The target is the 50S ribosomal protein L18 of Auxenochlorella protothecoides, a component of the large ribosomal subunit.

Target sequence: MAGLQKVRPYQLQLFFSNKYAYAQIWKVSGDKHTVAAAASTIEKGLQEGLESTSDKGACARVAQTLAERAQAAGIDTVSWQRKPRQRFHGKVAALVTGLKEAGIKMM

Starting nanobody (VHH): EVQLVESGGGLVQAGGSLRLSCAASGSVSNIFAMGWYRQAPGKQRVVVASILSDGGTDYSNSVKGRFTISRDNAKNTVYLQMNSLKPEDTAVYYCWLLKESNEFYWGQGTQVTVSS

The predicted pose of the binder on its target:
């Protein structure tokens, strides 16, 4: 087995606050985690033209930007594990769907 | 390249207060934002509070009015004053930092336990 089961080195992490949506791709190497790509409506450059920085439209903007940054960093595949109480609808669905539509593979 | 060290966690009675600190070191120029998230046992991670370099703040609804985030730019340190603590505030609290280059960092976390 090459690479000691490094099947999923990139993990998608989603976070939401009242004002902002955050999406990050973590690179996991042993017990070390680093942020390999990130996008959030906390960034001034992602806020232009948005009615809200925390709704489904904001999540679509975050997804588009994160996909661009991930691809520029050579990341085409991420793992995302829905938490037991996290529903796949609304903001989460907009973000995940936006990443898939932009060409990021989800495993 | 950036290290974040949280402190101030512990055990406290409901209604009590704690102040968390997070000091950033290493390549700490051009910090755009710092903040906190928390993760309770068996639950997903959620953002608690954020503060921008210009002083703008944001809070989750569950802590608004009870928690105050503040920042000492000279020390590259962010604080979370947590008042009127409730058992549901029990979690590991993680500091985070976002540089203007969009590099994002996390701390190791500090445990906060609120007993009834």
């Amino acid at each position: 087995m090459a690479g000691l089961q490094k099947v999923r080195p990139y993990q998608l992490q989603l976070f939401f606050s009242n004002k902002y949506a955050y999406a990050q791709i973590w690179k996991v190497s042993g017990d070390k985690h680093t942020v390999a790509a990130a996008a959030s409506t906390i960034e001034k450059g992602l806020q232009e033209g948005l009615e809200s920085t925390s709704d489904k439209g904001a999540c679509a903007r975050v997804a588009q930007t994160l996909a661009e940054r991930a691809q520029a960093a050579g990341i085409d595949t991420v793992s995302w594990q829905r938490k037991p109480r996290q529903r796949f609808h609304g903001k989460v669905a907009a973000l995940v769907t936006g990443l898939k539509e932009a060409g990021i593979k989800m495993m | 390249e950036v290290q974040l060290v949280e402190s101030g966690g512990g055990l406290v009675q409901a209604g009590g207060s704690l102040r968390l600190s997070c000091a950033a070191s290493g390549s700490v120029s051009n910090i755009f934002a710092m903040g906190w998230y928390r993760q309770a046992p068996g639950k997903q991670r959620v953002v608690v509070a954020s503060i921008l370099s210009d002083g703008g703040t944001d809070y989750s609804n569950s802590v608004k009015g009870r928690f105050t985030i503040s920042r000492d730019n000279a020390k590259n340190t962010v604080y979370l004053q947590m008042n009127s603590l409730k058992p549901e505030d029990t979690a590991v609290y993680y500091c985070w930092l976002l540089k203007e280059s969009n590099e994002f960092y996390w701390g190791q976390g500090t445990q906060v336990t609120v007993s009834s």

Numbering is sequential along each chain, not by an antibody scheme. The site spans target strands carrying F15, Y22, Q24, W26, V35 and A38 to S40, loop residues S17 to Y20, I42 and E43, and helical residues K44, G45 and R69. Every structure and outcome here comes from computer prediction, with nothing measured in a laboratory. The starting nanobody, the first running best, has no reliable placement on the target.

## Round 1: S50P/D54Y/D58T

All three substitutions fall in CDR2, whose contacts are undefined at the start. The variant comes out behind in the prediction. It cannot be placed reliably either, so contacts offer no explanation.

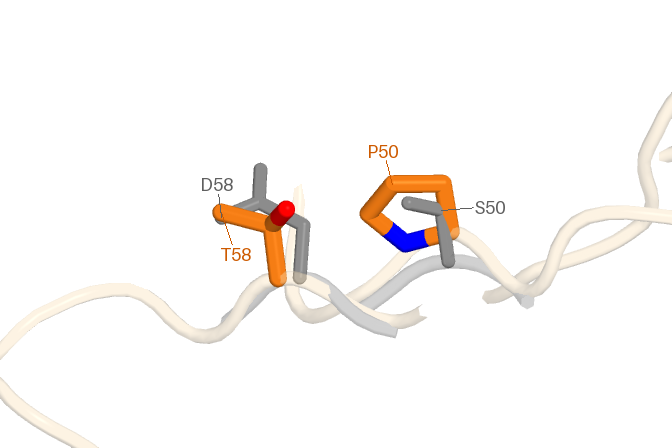
D58T and S50P with the old binder laid onto the new pose, old side chains gray and new ones orange; target residues, blue in close-ups, are too distant to draw. Each close-up shows one of several predicted models, with close polar atoms joined by dashes; only those that persist from model to model count as bonds in the text.

## Round 2: S50D/N102G

CDR2 gains an acid and CDR3 loses a side chain, at positions without known partners. Predicted binding is weaker than for the starting design. The pose stays uncertain, as does the cause.

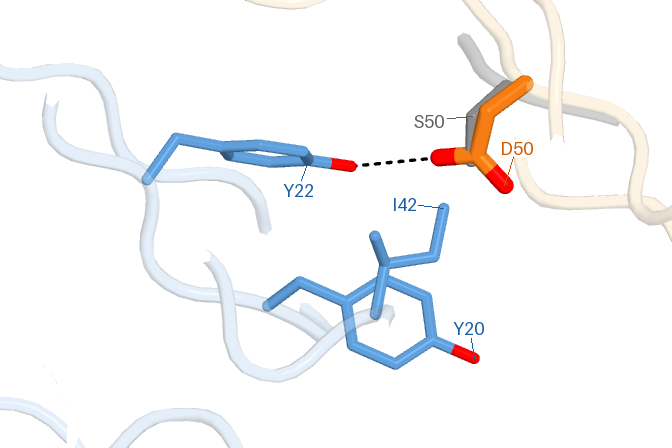
S50D with target Y20, Y22 and I42.

## Round 3: F32L/Y59R/N102L

Leucines enter CDR1 and CDR3, and arginine replaces a CDR2 tyrosine. The prediction puts this variant behind the start, again with no dependable contacts to interpret.

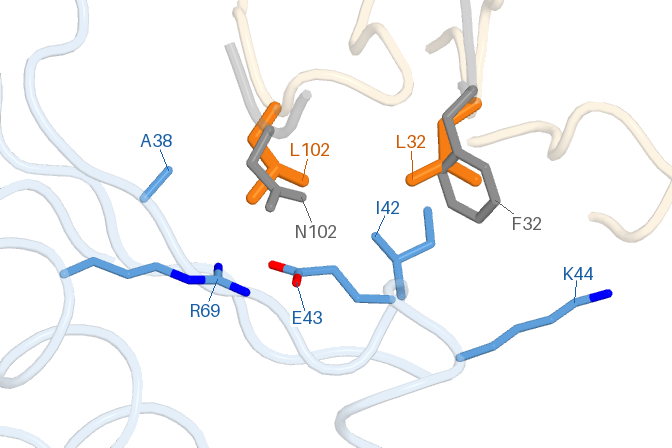
F32L and N102L with target A38, I42, E43, K44 and R69.

## Round 4: F32L/D54N/F104Q

This set removes aromatic rings from CDR1 and CDR3 and a charge from CDR2. Predicted binding is weaker, and the start remains the running best. No trustworthy pose emerges to suggest why.

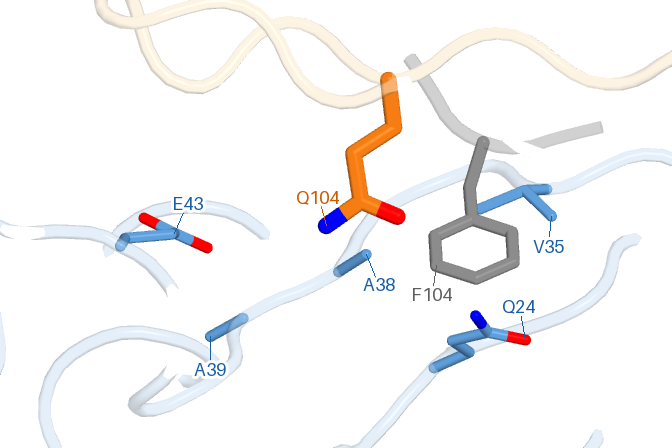
F104Q with target Q24, V35, A38, A39 and E43.

## Round 5: L52K/L98H/N102G

Leucines in CDR2 and CDR3 give way to polar residues, and N102 becomes glycine. Predicted binding is stronger, and all three are carried forward.

The nanobody now has a defined pose. K52 rests on target I42, H98 lies against target E43 and hydrogen-bonds to it, and G102 grazes target A38, E43 and R69. Histidine offers the acid a partner that leucine cannot, a plausible source of the gain, though no substitution is isolated.

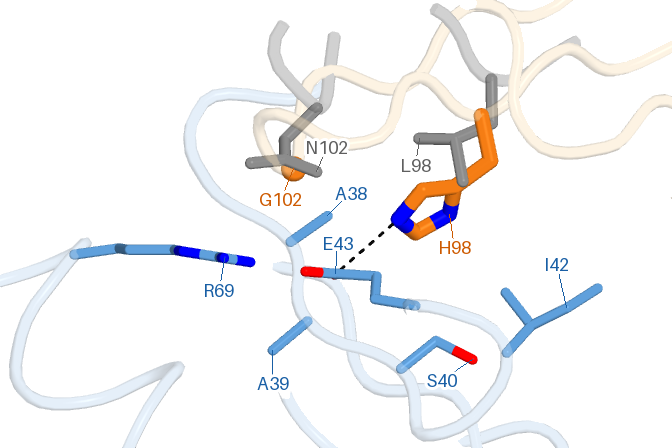
L98H and N102G with target A38, A39, S40, I42, E43 and R69.

## Round 6: F104P

Proline replaces the CDR3 phenylalanine that lies against target Q24 and V35. The variant falls far behind in the prediction and loses its defined pose. Proline removes the aromatic ring and the backbone NH while restricting the chain, so lost packing or a distorted loop could be responsible.

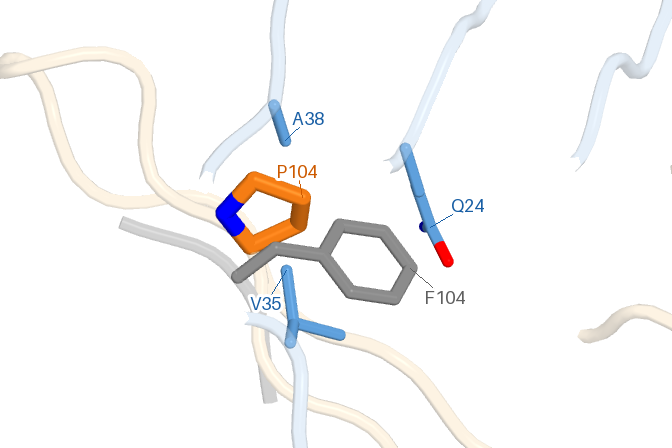
F104P with target Q24, V35 and A38.

## Round 7: F32I/K52L/E100Y

In the running best, F32 contacts target E43, K52 contacts target I42, and E100 in CDR3 has no consistent partner. With all three replaced, predicted binding is weaker.

I32 touches target I42 and E43, L52 stays on I42, and Y100 finds no lasting contact. Packing is retained, so the contacts do not explain the decline.

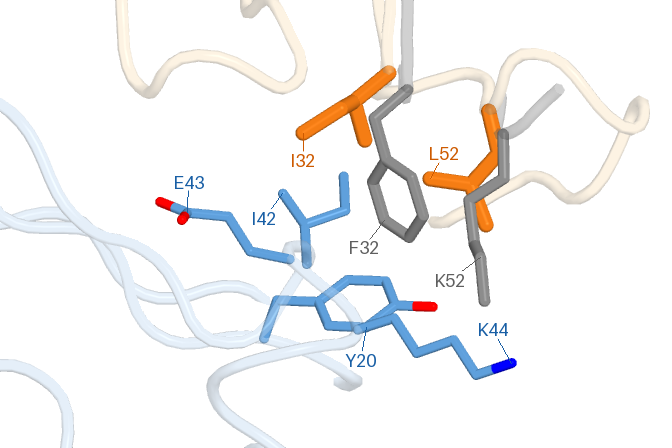
F32I and K52L with target Y20, I42, E43 and K44.

## Round 8: K52V/S101Y

Valine replaces the lysine on target I42, and tyrosine replaces a CDR3 serine that brushes target R69. The pair comes out ahead in the prediction and joins the running best.

V52 keeps the I42 contact, while Y101 skims target E43 and R69. Valine may suit its hydrophobic neighbour, or tyrosine may cover a little more surface; the two effects cannot be separated.

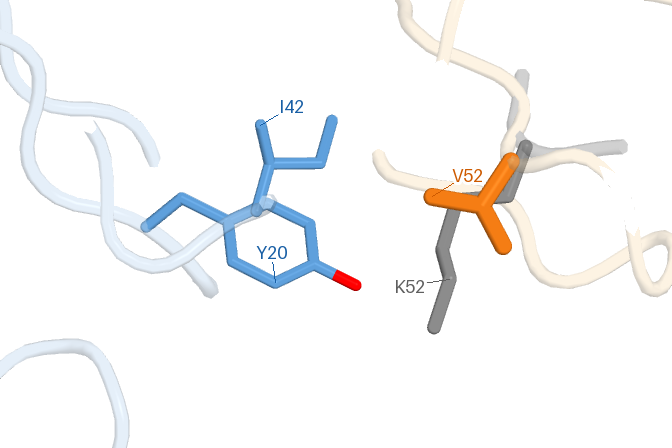
K52V with target Y20 and I42.

## Round 9: T57W/D58E/G102I

In CDR2, the T57 backbone hydrogen-bonds to target K19. D58 bonds to target S17 and the K19 backbone while lying against K19 and Y20. G102 sits lightly by target A38, E43 and R69.

Predicted binding is far weaker after these substitutions, and the pose becomes unreliable. Glutamate may overreach the bonds that aspartate makes, though added bulk at either other position could also matter.

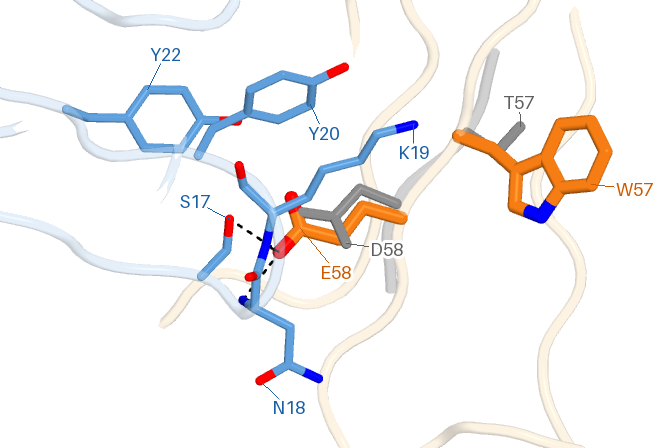
D58E and T57W with target S17, N18, K19, Y20 and Y22.

## Round 10: F32K/V52K

Lysines replace F32, which leans on target E43 and K44, and V52, which meets target I42. Predicted binding is stronger, and both are kept.

Both lysines contact I42, and K52 hydrogen-bonds to target Y20. Elsewhere, H98 gains contact with target S40, and E100 bonds to the backbone of target G45. Lysine probably fits because its carbon chain can cover isoleucine while its amine stays available to polar partners. Since the change at 52 reverses part of round 8, that position's preference may depend on its neighbours.

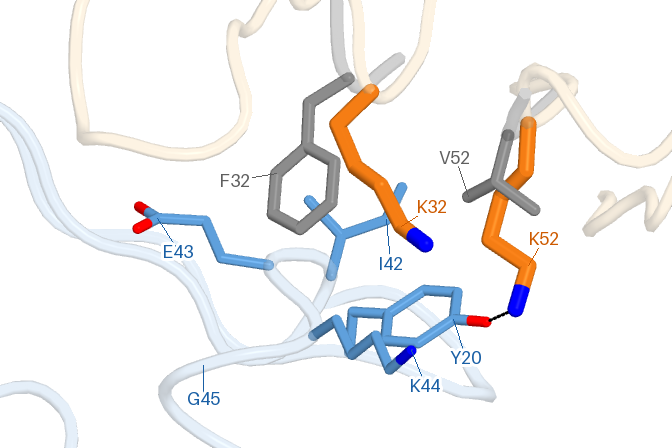
F32K and V52K with target Y20, I42, E43, K44 and G45.

## Round 11: H98R/F104S

H98 nestles among target A39, S40, I42 and E43, bonding to the last, while F104 covers target Q24 and V35. Replacing both leaves the design far behind in the prediction, without a credible pose. Arginine may be too long for the histidine's niche, and serine offers V35 little hydrophobic surface.

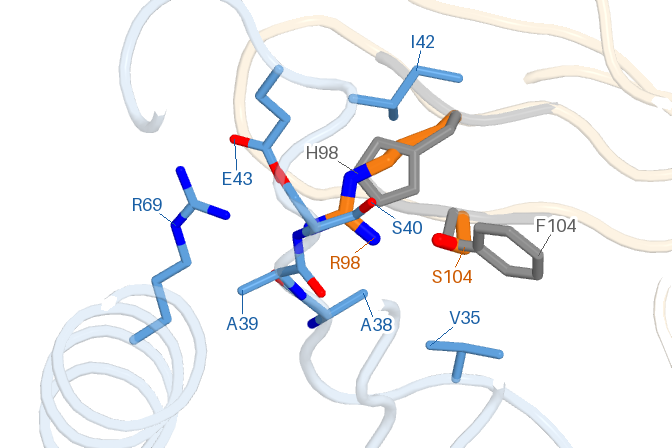
H98R and F104S laid onto the earlier pose, with target V35, A38, S40, I42 and E43.

## Round 12: K32M/D58S/H98R

These substitutions alter K32 on target I42, D58 at target S17 and K19, and H98 at target E43. Predicted binding is much weaker, and placement is uncertain. Two hydrogen-bonding side chains change at once, a likely cause, but the blame cannot be apportioned.

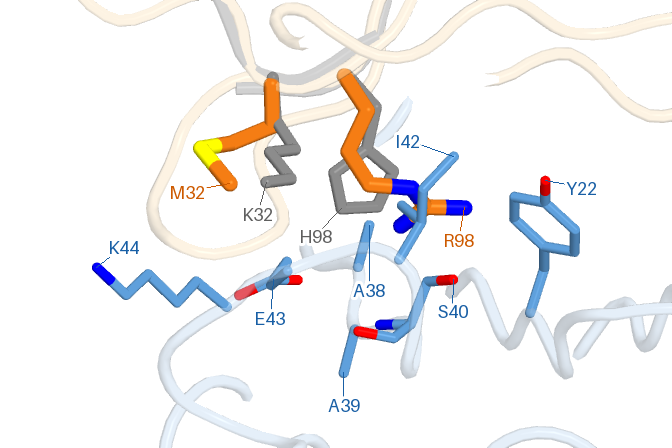
H98R and K32M laid onto the earlier pose, with target A39, S40, I42, E43 and K44.

## Round 13: K52Y/G102N/F104H

K52 bridges target Y20 and I42, G102 lies near target A38, E43 and R69, and F104 meets target Q24 and V35. The prediction places the triple variant far behind, with no settled pose. Crowding at 52 or 102, or a more polar ring beside V35, could each contribute.

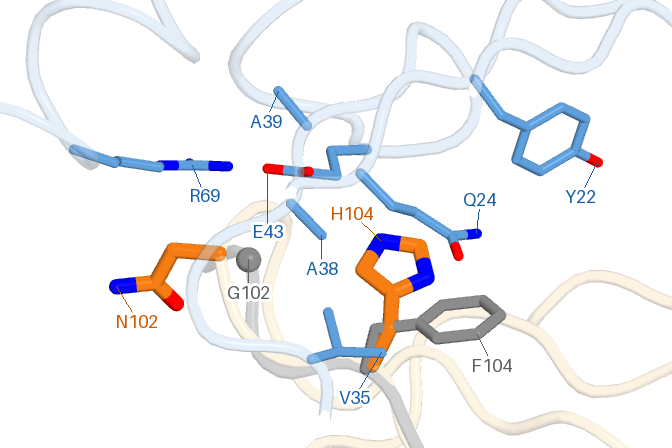
F104H and G102N laid onto the earlier pose, with target Q24, V35, A38, E43 and R69.

## Round 14: A33G/K99N/G102K

A33 in CDR1 sits against target I42, while K99 and G102 in CDR3 make only glancing contacts around target E43. With these three changed, predicted binding drops sharply and the pose is no longer dependable. Glycine removes a methyl group from I42's surroundings, and lysine at 102 may crowd or repel target R69.

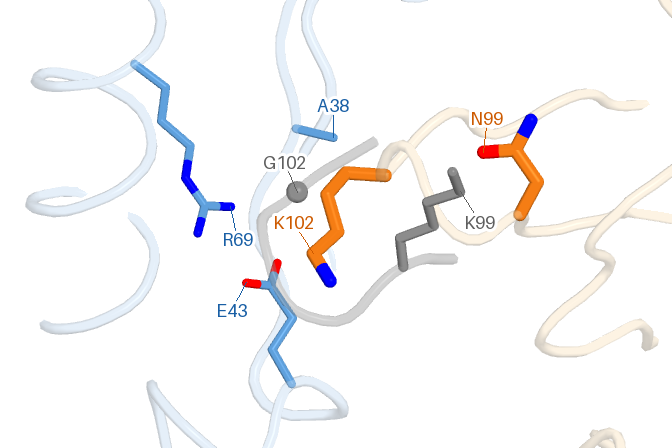
G102K and K99N with target A38, E43 and R69.

## Round 15: F104V

The phenylalanine on target Q24 and V35 becomes a smaller, branched valine. This single substitution comes out ahead in the prediction and is carried forward.

V104 fits against target V35 and A38, and the binder's framework W106 gains a hydrogen bond to target Q24. Valine appears to preserve hydrophobic contact while giving the tryptophan room to reach Q24.

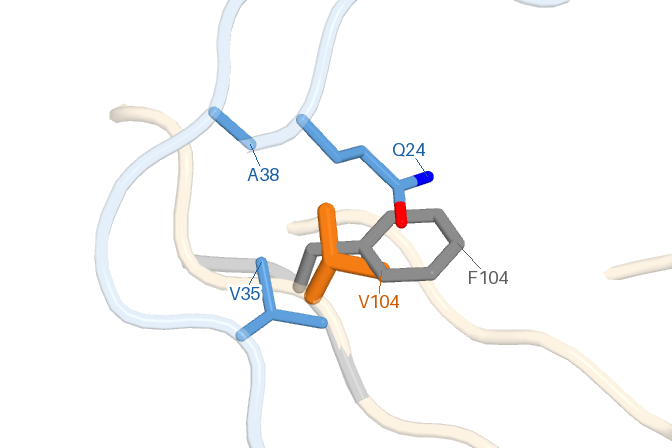
F104V with target Q24, V35 and A38.

## Round 16: D58Y

Tyrosine replaces the aspartate that bonds to target S17 and the K19 backbone. Predicted binding is far weaker, and the nanobody cannot be placed with confidence. Here the loss belongs to position 58 alone: a bulky, neutral ring probably cannot reproduce a compact carboxylate's bonds to this loop.

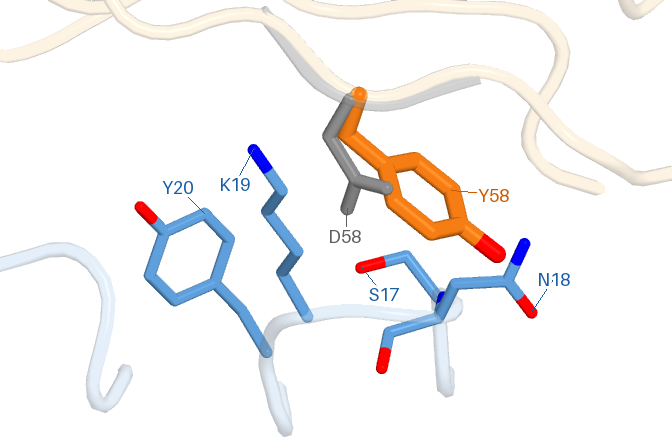
D58Y laid onto the earlier pose, with target S17, N18, K19 and Y20.

## Round 17: A33T/D58E/G102R

Three binder residues grow: A33 on target I42, D58 at the target's S17 to Y20 loop, and G102 near target A38, E43 and R69. The variant trails far behind in the prediction and lacks a reliable pose. As in round 9, a longer acid at 58 accompanies bulk at 102, so crowding is plausible but its source is unresolved.

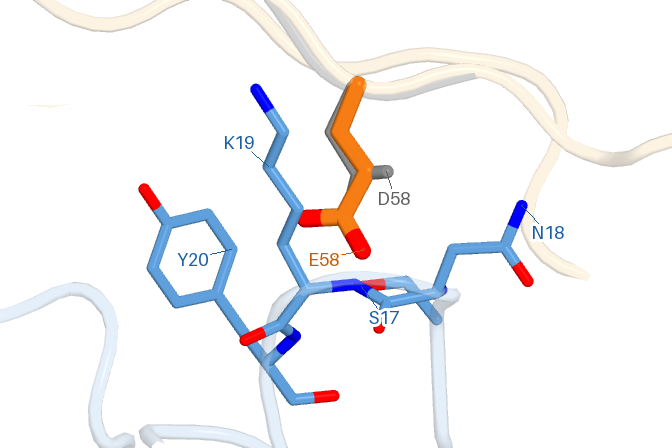
D58E laid onto the earlier pose, with target S17, N18, K19 and Y20.

## What the predictions favor

The overall best is the round 15 design, F32K/L52K/L98H/S101Y/N102G/F104V, with a confidently modelled interface and far stronger predicted binding than the start.

Final sequence: EVQLVESGGGLVQAGGSLRLSCAASGSVSNIKAMGWYRQAPGKQRVVVASIKSDGGTDYSNSVKGRFTISRDNAKNTVYLQMNSLKPEDTAVYYCWLHKEYGEVYWGQGTQVTVSS

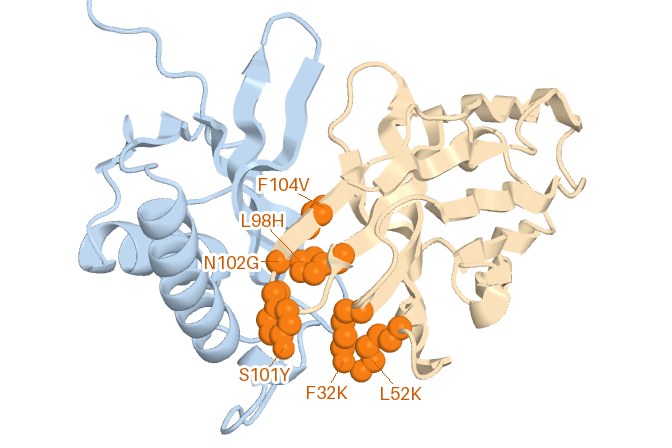
The final complex, with the target pale blue, the binder pale orange and side chains that differ from the start as orange spheres.

At the target's S17 to Y20 loop, the predictions favor a short acid at binder position 58, supported by backbone hydrogen bonds from T57 and Y59 and a bond from N61. Around target I42 and E43, they favor a small A33, a hydrogen-bonding H98, and lysines at 32 and 52, although these preferences rest on combined substitutions. Nearby, binder E100 bonds to the backbone of target K44 and G45.

On the target's strands, the predictions favor a compact hydrophobic residue at binder 104, facing V35 and A38. Binder aromatics cover the adjoining surface: Y37 on target F15, W96 on target Y22, and W106 on target F15, W26 and H33.

The clearest things to avoid in the binder are tyrosine at 58 and proline at 104, each strongly disfavored alone. Other replacements of D58, arginine at 98, polar residues at 104 and larger residues in place of G102 also warrant caution, since they appear only in combinations that come out behind in the prediction.